# Redesigning a nanobody against a Sel1 repeat protein

The target is a Sel1 repeat family protein from Bradyrhizobium sp. STM 3809.

Target sequence: MRRRSKIAVAVVAFVFGAATADARPRGDGWAAFARGDYLRAAALLAPIAHRGDPRAMTALGYMYGHGFGVPQSYESAVELYIAAAESGEPAAQYLLGLSYDKGHGVGQDDVLAYKWLSLAAAAAPGHQREPYLRIRDAVAFKMSPDEVVEGQRLALEWRRGQSSRAKLIAPEAGL

Starting nanobody: DVQLVESGGGLVQPGGSLRLSCAASESTFKHRAMAWYRQGPGEQRELVAVIYRSGEIYYADSVKGRFTISRDNAKNMVYLLMSNLRPEDTAVYYCNRWWGRPWGQGTQVTVSS

Backbone model:
């Protein structure tokens, strides 16, 4: 419990760090998530996620992916990650990339893993970028040059549509 | 590009029922939770319901017990069965991937007293 709890808390801080710190005014759901009270976190964050908050979608997806406070489901996790990743949320893009790398909730696909990890790294603020690049590069080590080029092409294609997709983060929720 | 076509709207009396349909492309549907939204006159668009590929469902409080969302993954279809309709359900109804864009034209539902 202690070593695995500390590792789980560290992963939560690594992936959700600024989001969990910035969410104090958003109510008890984020505090519950930060302290590992996942049953309460799921109950409080699910309505927020369903209204379109990409950080809440990502957190709920993470909880589904591990069975924290909800029954474990990689498929449900990926559906949340895809919705949040398409809105531009870097943590969701990172977790979606990992899902493709491992074949969790989706078929394993190094090209799509590379695409989403590249987008996550490009969107990550400041010093959070380097950890995302390390994972992207680990995936790239397993890929052919042609596969890396295709992953890069898909990431650039996604970025070219970004101005239209940026409005998805909160078209109704930011109202 | 996302391909979505909503249909099944119309004029109904209070207490009536309608079934909305949404046809989507396979690429829109794959690995995606799907949702219905609505926008009333002079109002902002609001979420009505979400359905995951697994069949798990969320409803907005305003429609719980009256509306039923369903999906047919083989046909890439999403449905919204609306029962016990009220004048405040009058809106243009849209389907999409959960928080997806662009929006379709929607389908008008009018509940007239």
């Amino acid at each position: 419990m202690r070593r695995r709890s500390k590792i789980a808390v560290a992963v939560v801080a690594f992936v959700f760090g600024a989001a969990t710190a910035d969410a104090r005014p958003r109510g008890d759901g984020w505090a519950a998530f930060a302290r590992g009270d996942y049953l309460r976190a799921a109950a409080l964050l699910a309505p927020i996620a369903h209204r379109g908050d990409p950080r809440a979608m990502t957190a709920l997806g993470y909880m589904y992916g591990h069975g924290f406070g909800v029954p474990q489901s990689y498929e449900s996790a990926v559906e949340l990650y895809i919705a949040a990743a398409e809105s531009g949320e870097p943590a969701a893009q990172y977790l979606l990339g990992l899902s493709y790398d491992k074949g969790h909730g989706v078929g394993q696909d190094d090209v799509l893993a590379y695409k989403w990890l590249s987008l996550a790294a490009a969107a990550a603020p400041g010093h959070q970028r380097e950890p995302y690049l390390r994972i992207r590069d680990a995936v790239a080590f397993k890929m052919s040059p042609d596969e890396v080029v295709e992953g890069q092409r898909l990431a650039l294609e996604w970025r070219r549509g970004q101005s239209s997709r940026a409005k998805l983060i909160a078209p109704e929720a930011g109202l | 590009d996302v391909q979505l076509v909503e249909s099944g709207g119309g004029l109904v009396q209070p207490g009536g029922s309608l079934r909305l349909s949404c046809a989507a492309s396979e690429s829109t549907f794959k690995h995606r939770a799907m949702a219905w939204y609505r926008q009333g006159p002079g109002e902002q668009r609001e979420l009505v319901a979400v359905i995951y590929r697994s069949g798990e469902i969320y409803y907005a409080d305003s429609v719980k017990g009256r509306f039923t969302i369903s999906r047919d993954n083989a046909k890439n279809m999403v449905y919204l069965l609306m029962s016990n309709l009220r004048p405040e359900d009058t809106a243009v109804y849209y389907c999409n991937r959960w928080w997806g864009r662009p929006w379709g034209q929607g389908t008008q539902v009018t509940v007239s007293s």

All structures and shifts in binding here are predicted by a computer model, not measured.

## G100S

With G100S in the binder's CDR3 loop, predicted binding comes out about equal to the starting design's. Glycine and serine both only graze target L168, so the added hydroxyl seems to find no partner. The starting design stays.

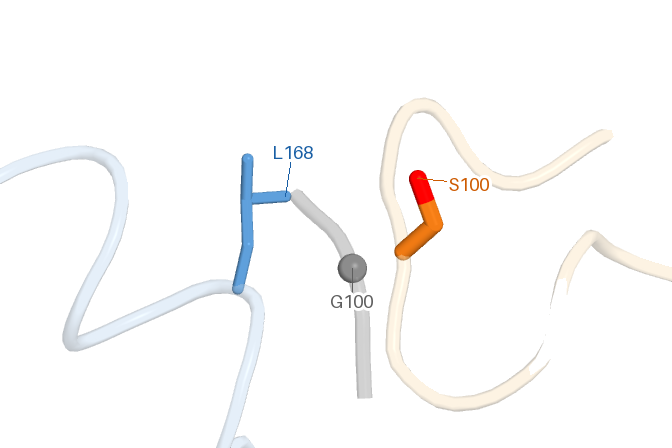
G100S beside target L168, with the old side chain in gray, the new in orange and target residues in blue. Each close-up shows one of several predicted models, with close polar atoms joined by dashes; the text counts only contacts that most of the models share.

## A33R

Carrying A33R in CDR1, the modelled complex appears far less stable. Alanine lightly touches target E79, but despite that nearby negative charge, the arginine candidate cannot be placed reliably. Its long side chain may not fit.

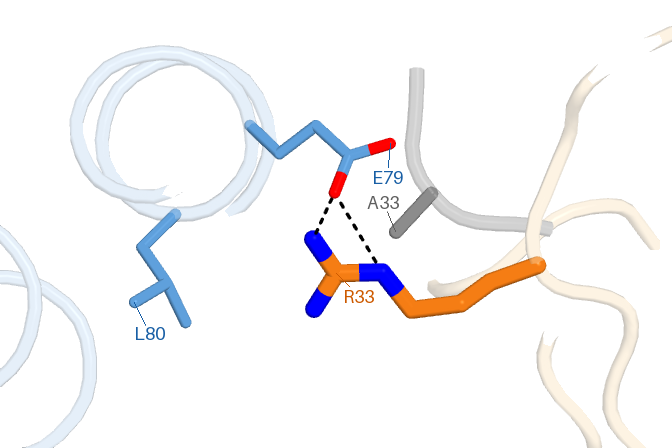
A33R with target E79 and L80.

## R101P

When R101P is introduced into CDR3, predicted binding weakens. Arginine rests against target K167 and L168, while proline leaves the binding geometry uncertain. Lost packing or a stiffer backbone could be responsible.

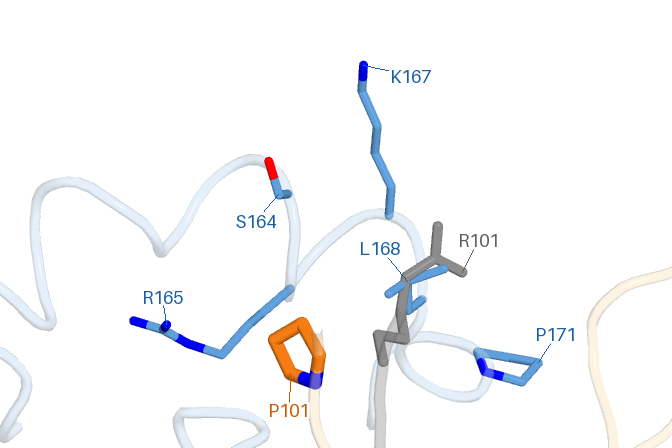
R101P near target K167 and L168.

## S54A/E56P

With S54A/E56P in CDR2, computed binding comes out stronger. Like the serine, A54 only brushes target E75 and S76, while P56 replaces a hydrogen bond to target Y64 with nonpolar packing.

Elsewhere, binder R32 trades packing against target I82 for a salt bridge to target E79, binder V50 meets target H50, and binder R53 loses its backbone hydrogen bond to E79. Neither change can be credited alone, and both carry forward in the best design so far.

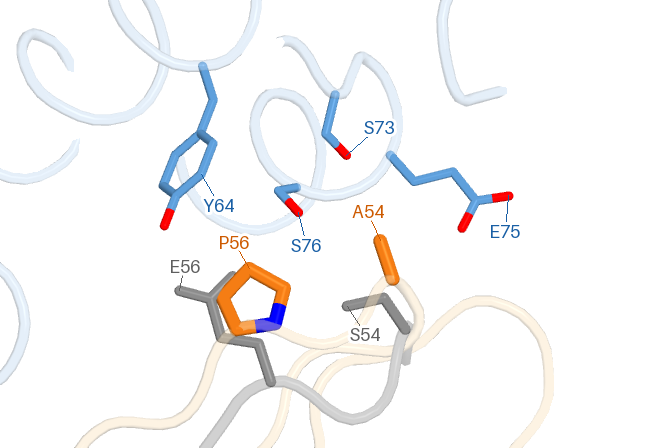
S54A/E56P with target Y64, S73, E75 and S76.

## R32Q/A33V/P56N

Carrying R32Q/A33V/P56N, the predicted complex appears less stable than the best design so far. Neutral Q32 gives up the salt bridge and backbone hydrogen bond to target E79. V33 still touches E79 but also loses its backbone bond. New hydrogen bonds, from binder N56 to target S76 and binder W98 to the target H50 backbone, apparently fail to compensate.

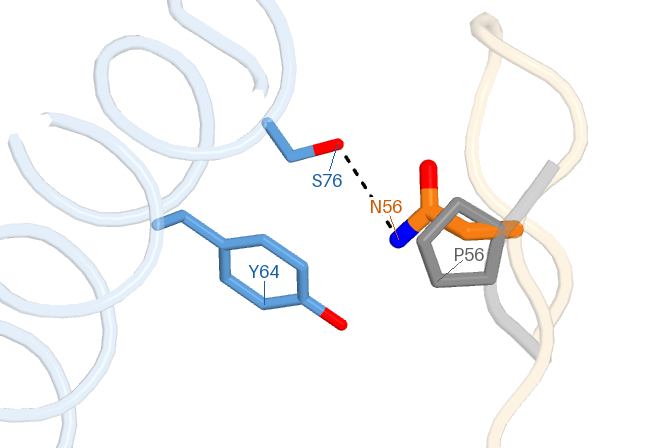
P56N with target Y64 and S76.

## R32Y/A54Y/P56G

Introducing R32Y/A54Y/P56G greatly weakens predicted binding. The binder loses the charge that pairs with target E79 and the ring that lies against target Y64, while gaining bulk near target E75. No dependable structure emerges to show which matters most.

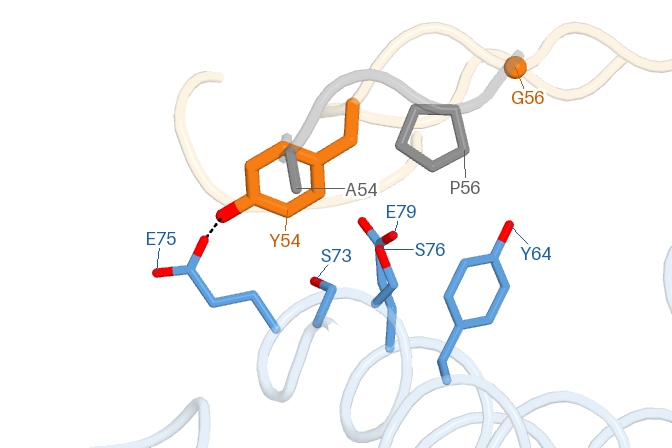
A54Y/P56G near target Y64, E75 and S76.

## A33V

With A33V alone, computed binding comes out weaker. Valine again keeps contact with target E79 but loses the backbone hydrogen bond. Binder R53 picks up target E75, while binder Y52 and R101 lose their packing against target E79 and L168, respectively. In these surroundings, the branched side chain may nudge the loops out of position.

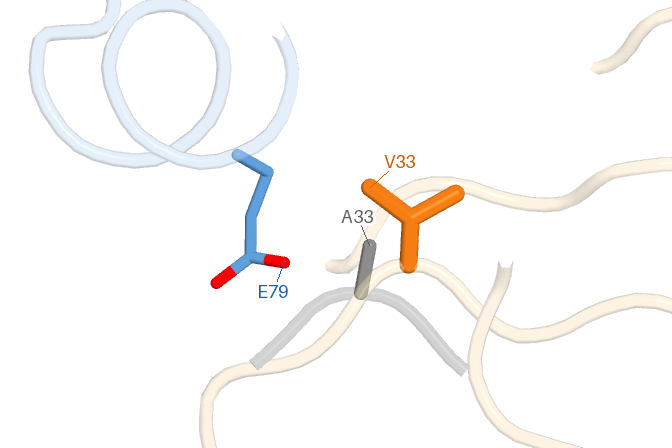
A33V beside target E79.

## W98N

Carrying W98N in CDR3, the modelled complex appears far less stable. Tryptophan spans a largely nonpolar patch formed by target H50, M57, L80 and A83. With small, polar asparagine, the binder has no convincing placement, suggesting that this version of the interface depends on the large ring.

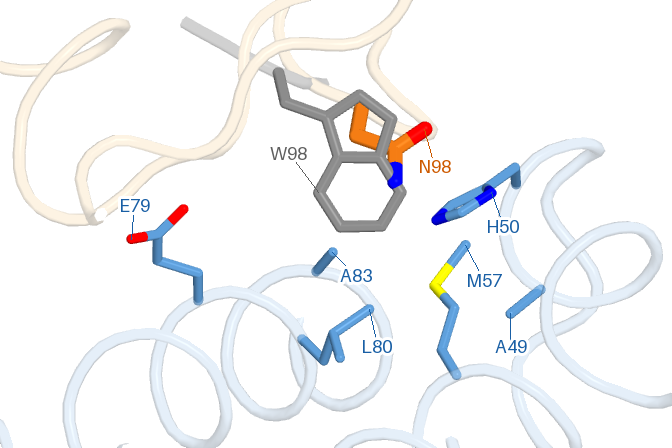
W98N among target H50, M57, L80 and A83.

## R32L/G100V/R101G

When R32L/G100V/R101G enters the best design so far, predicted binding weakens. L32 loses both polar links to target E79, and G101 hardly reaches target L168. The binder shifts, bringing its V100 against target E86 and its W99 against target R51, but these gains seem too small to cover the losses.

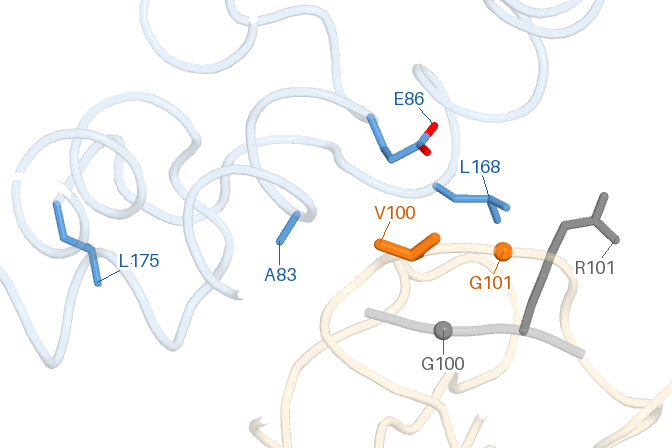
G100V/R101G near target A83, E86 and L168.

## A33I/W98G/R101G

With A33I/W98G/R101G, predicted binding comes out stronger. The glycines surrender most of the contact that W98 makes with the nonpolar patch and R101 makes with target L168. I33 loses alanine's backbone bond but lies against target L80 as well as E79.

The binder also repositions. Its H31 meets target I82, its Y52 meets target Y64, and its R53 backbone bonds to E79 again, although the R32 salt bridge and binder Y58's contact with target P47 disappear. Removing tryptophan may allow an orientation that accommodates a larger residue 33, which would explain why valine fares poorly with W98 present. All three changes carry forward as a group.

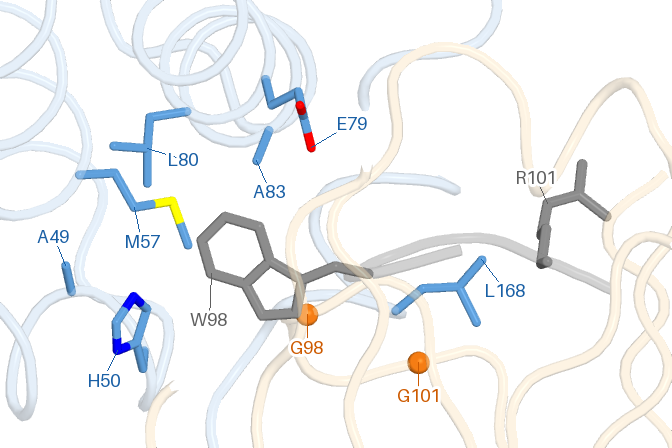
W98G/R101G with target H50, M57, L80 and L168.

## A54R

Carrying A54R, the computed complex appears less stable than the new best design. Alanine now nestles against target E75 and S76, with a backbone hydrogen bond to target E79. Arginine exchanges these for a salt bridge to E75. Binder R53 also pairs with E75 and binder W103 meets target P171, but binder Y58 loses its hydrogen bond to target Y64. Close fit seems worth more here than added charge pairing.

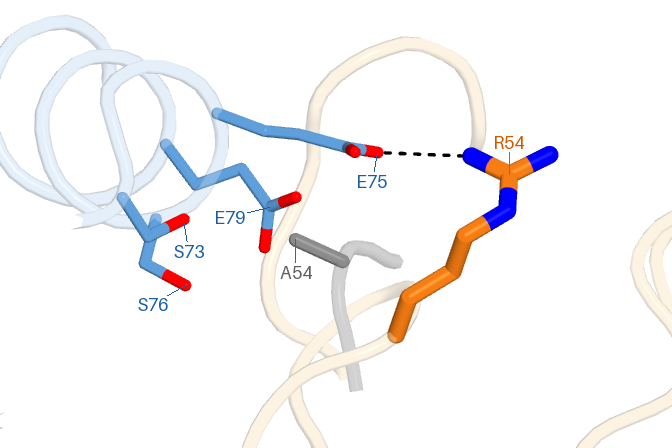
A54R with target S73, E75, S76 and E79.

## R32Y/R53S

Introducing R32Y/R53S weakens predicted binding. Y32 leans on target I82, which arginine only skims, and S53 preserves the backbone bond to target E79. Binder Y58 loses contact with target A46, but the contacts otherwise explain little.

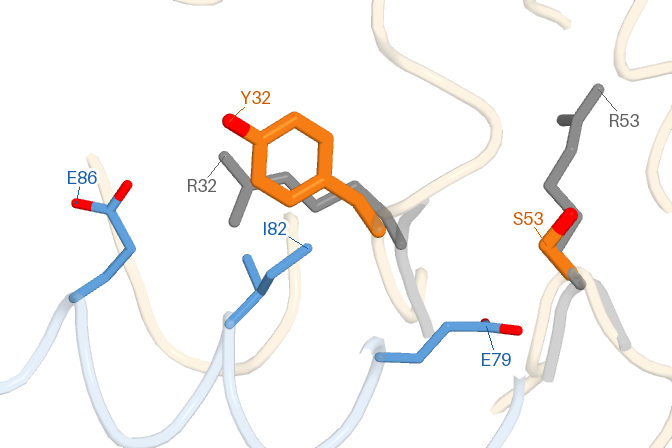
R32Y/R53S with target E79, I82 and E86.

## V50H/Y58F

With V50H/Y58F in CDR2, modelled binding comes out far weaker. Binder V50 and Y58 both press against the target's H50, and Y58 hydrogen bonds to target Y64. Phenylalanine lacks the hydroxyl for that bond, and the binder's new histidine may crowd the target's. Both explanations are tentative, since this candidate has no reliable arrangement.

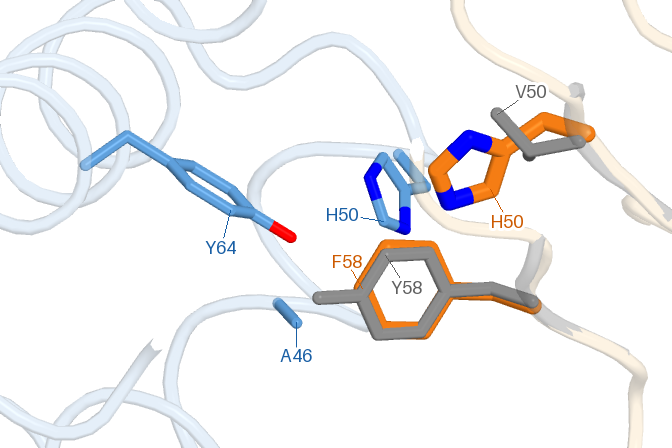
V50H/Y58F laid onto the earlier design's pose, with target A46, H50 and Y64.

## G98N

Carrying G98N, the predicted complex appears more stable, and the change is kept. Both residues only graze target H50 and M57, so the contacts don't explain the gain. Asparagine fares badly in the earlier W98N candidate, but there it replaces tryptophan in a differently seated binder. A residue's value depends on its surroundings and on what it replaces.

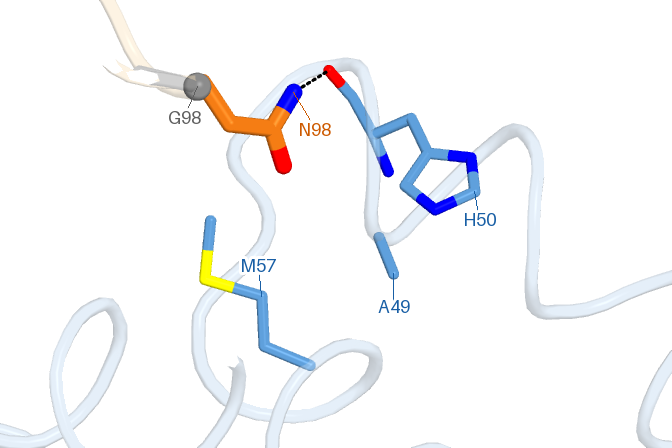
G98N with target A49, H50 and M57.

## Y52V/Y58D/G100K

When Y52V/Y58D/G100K is introduced, predicted binding weakens sharply, leaving no trustworthy placement. Binder Y52 hydrogen bonds to target H50 and lies across target S76, E79 and L80, while binder Y58 engages target A46, H50 and Y64. Valine and aspartate probably cannot cover that surface, though the lysine near target L168 and I169 may share the blame.

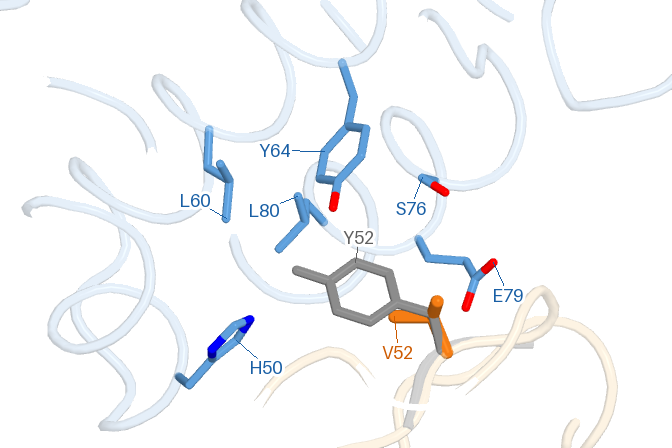
Y52V laid onto the earlier design's pose, near target H50, S76, E79 and L80.

## R32Q/R53S/G100A

With R32Q/R53S/G100A, computed binding comes out stronger, and all three changes are kept. Q32 gives up a salt bridge that arginine by now makes with target E86. S53 retains the backbone bond to target E79, and A100 just brushes target I169. Binder N98 gains packing against target A83, which may help, but no single change can take the credit.

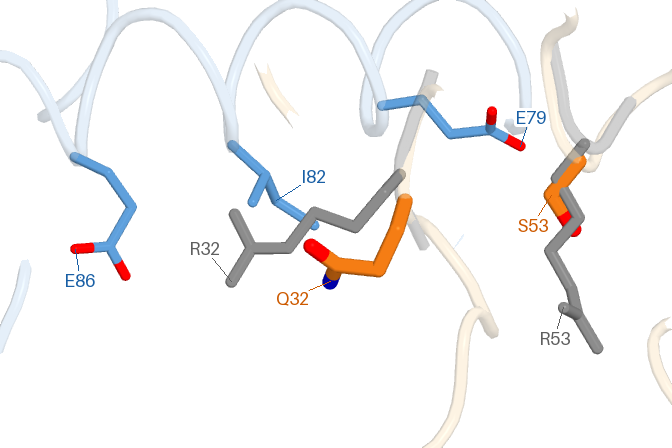
R32Q/R53S with target E79, I82 and E86.

## What this target wants from a binder

The best design overall carries R32Q/A33I/R53S/S54A/E56P/W98N/G100A/R101G. It is predicted to bind far better than the starting nanobody, with a confidently modelled interface.

Final sequence: DVQLVESGGGLVQPGGSLRLSCAASESTFKHQIMAWYRQGPGEQRELVAVIYSAGPIYYADSVKGRFTISRDNAKNMVYLLMSNLRPEDTAVYYCNRNWAGPWGQGTQVTVSS

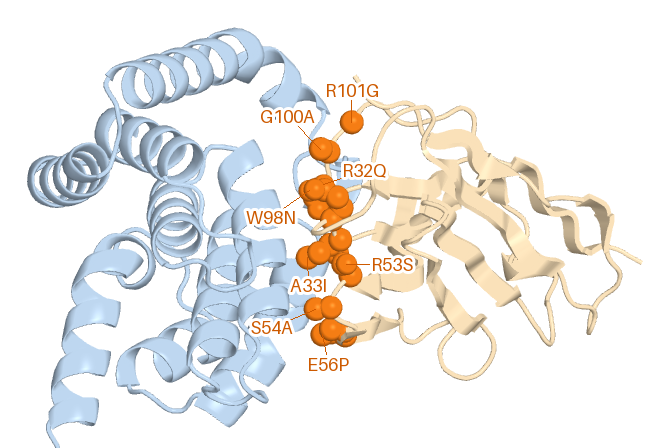
The whole final complex, with the target in pale blue, the binder in pale orange and side chains that differ from the start as orange spheres.

The predictions favor surrounding target H50 with nonpolar and aromatic side chains: binder L47, V50, Y52, Y58 and W99. The tyrosines add hydrogen bonds to target H50 and Y64, and candidates replacing Y58, with V50 or Y52, fare far worse. W99, never varied, bonds to the target H50 backbone and covers target G52, M57 and A83.

Around target E79, they favor backbone hydrogen bonds from binder positions 53 and 54, with a small side chain at 54. Binder H31 extends the interface to target I82 and V106. Binder I33 covers target E79 and L80, though it is only tried alongside smaller residues at 98 and 101.

The predictions argue against adding arginine at binder 33 or 54 just because glutamates lie nearby, and against proline at 101. They also disfavor the isolated A33V and W98N changes: a larger residue 33 and a smaller residue 98 do well here only in combination.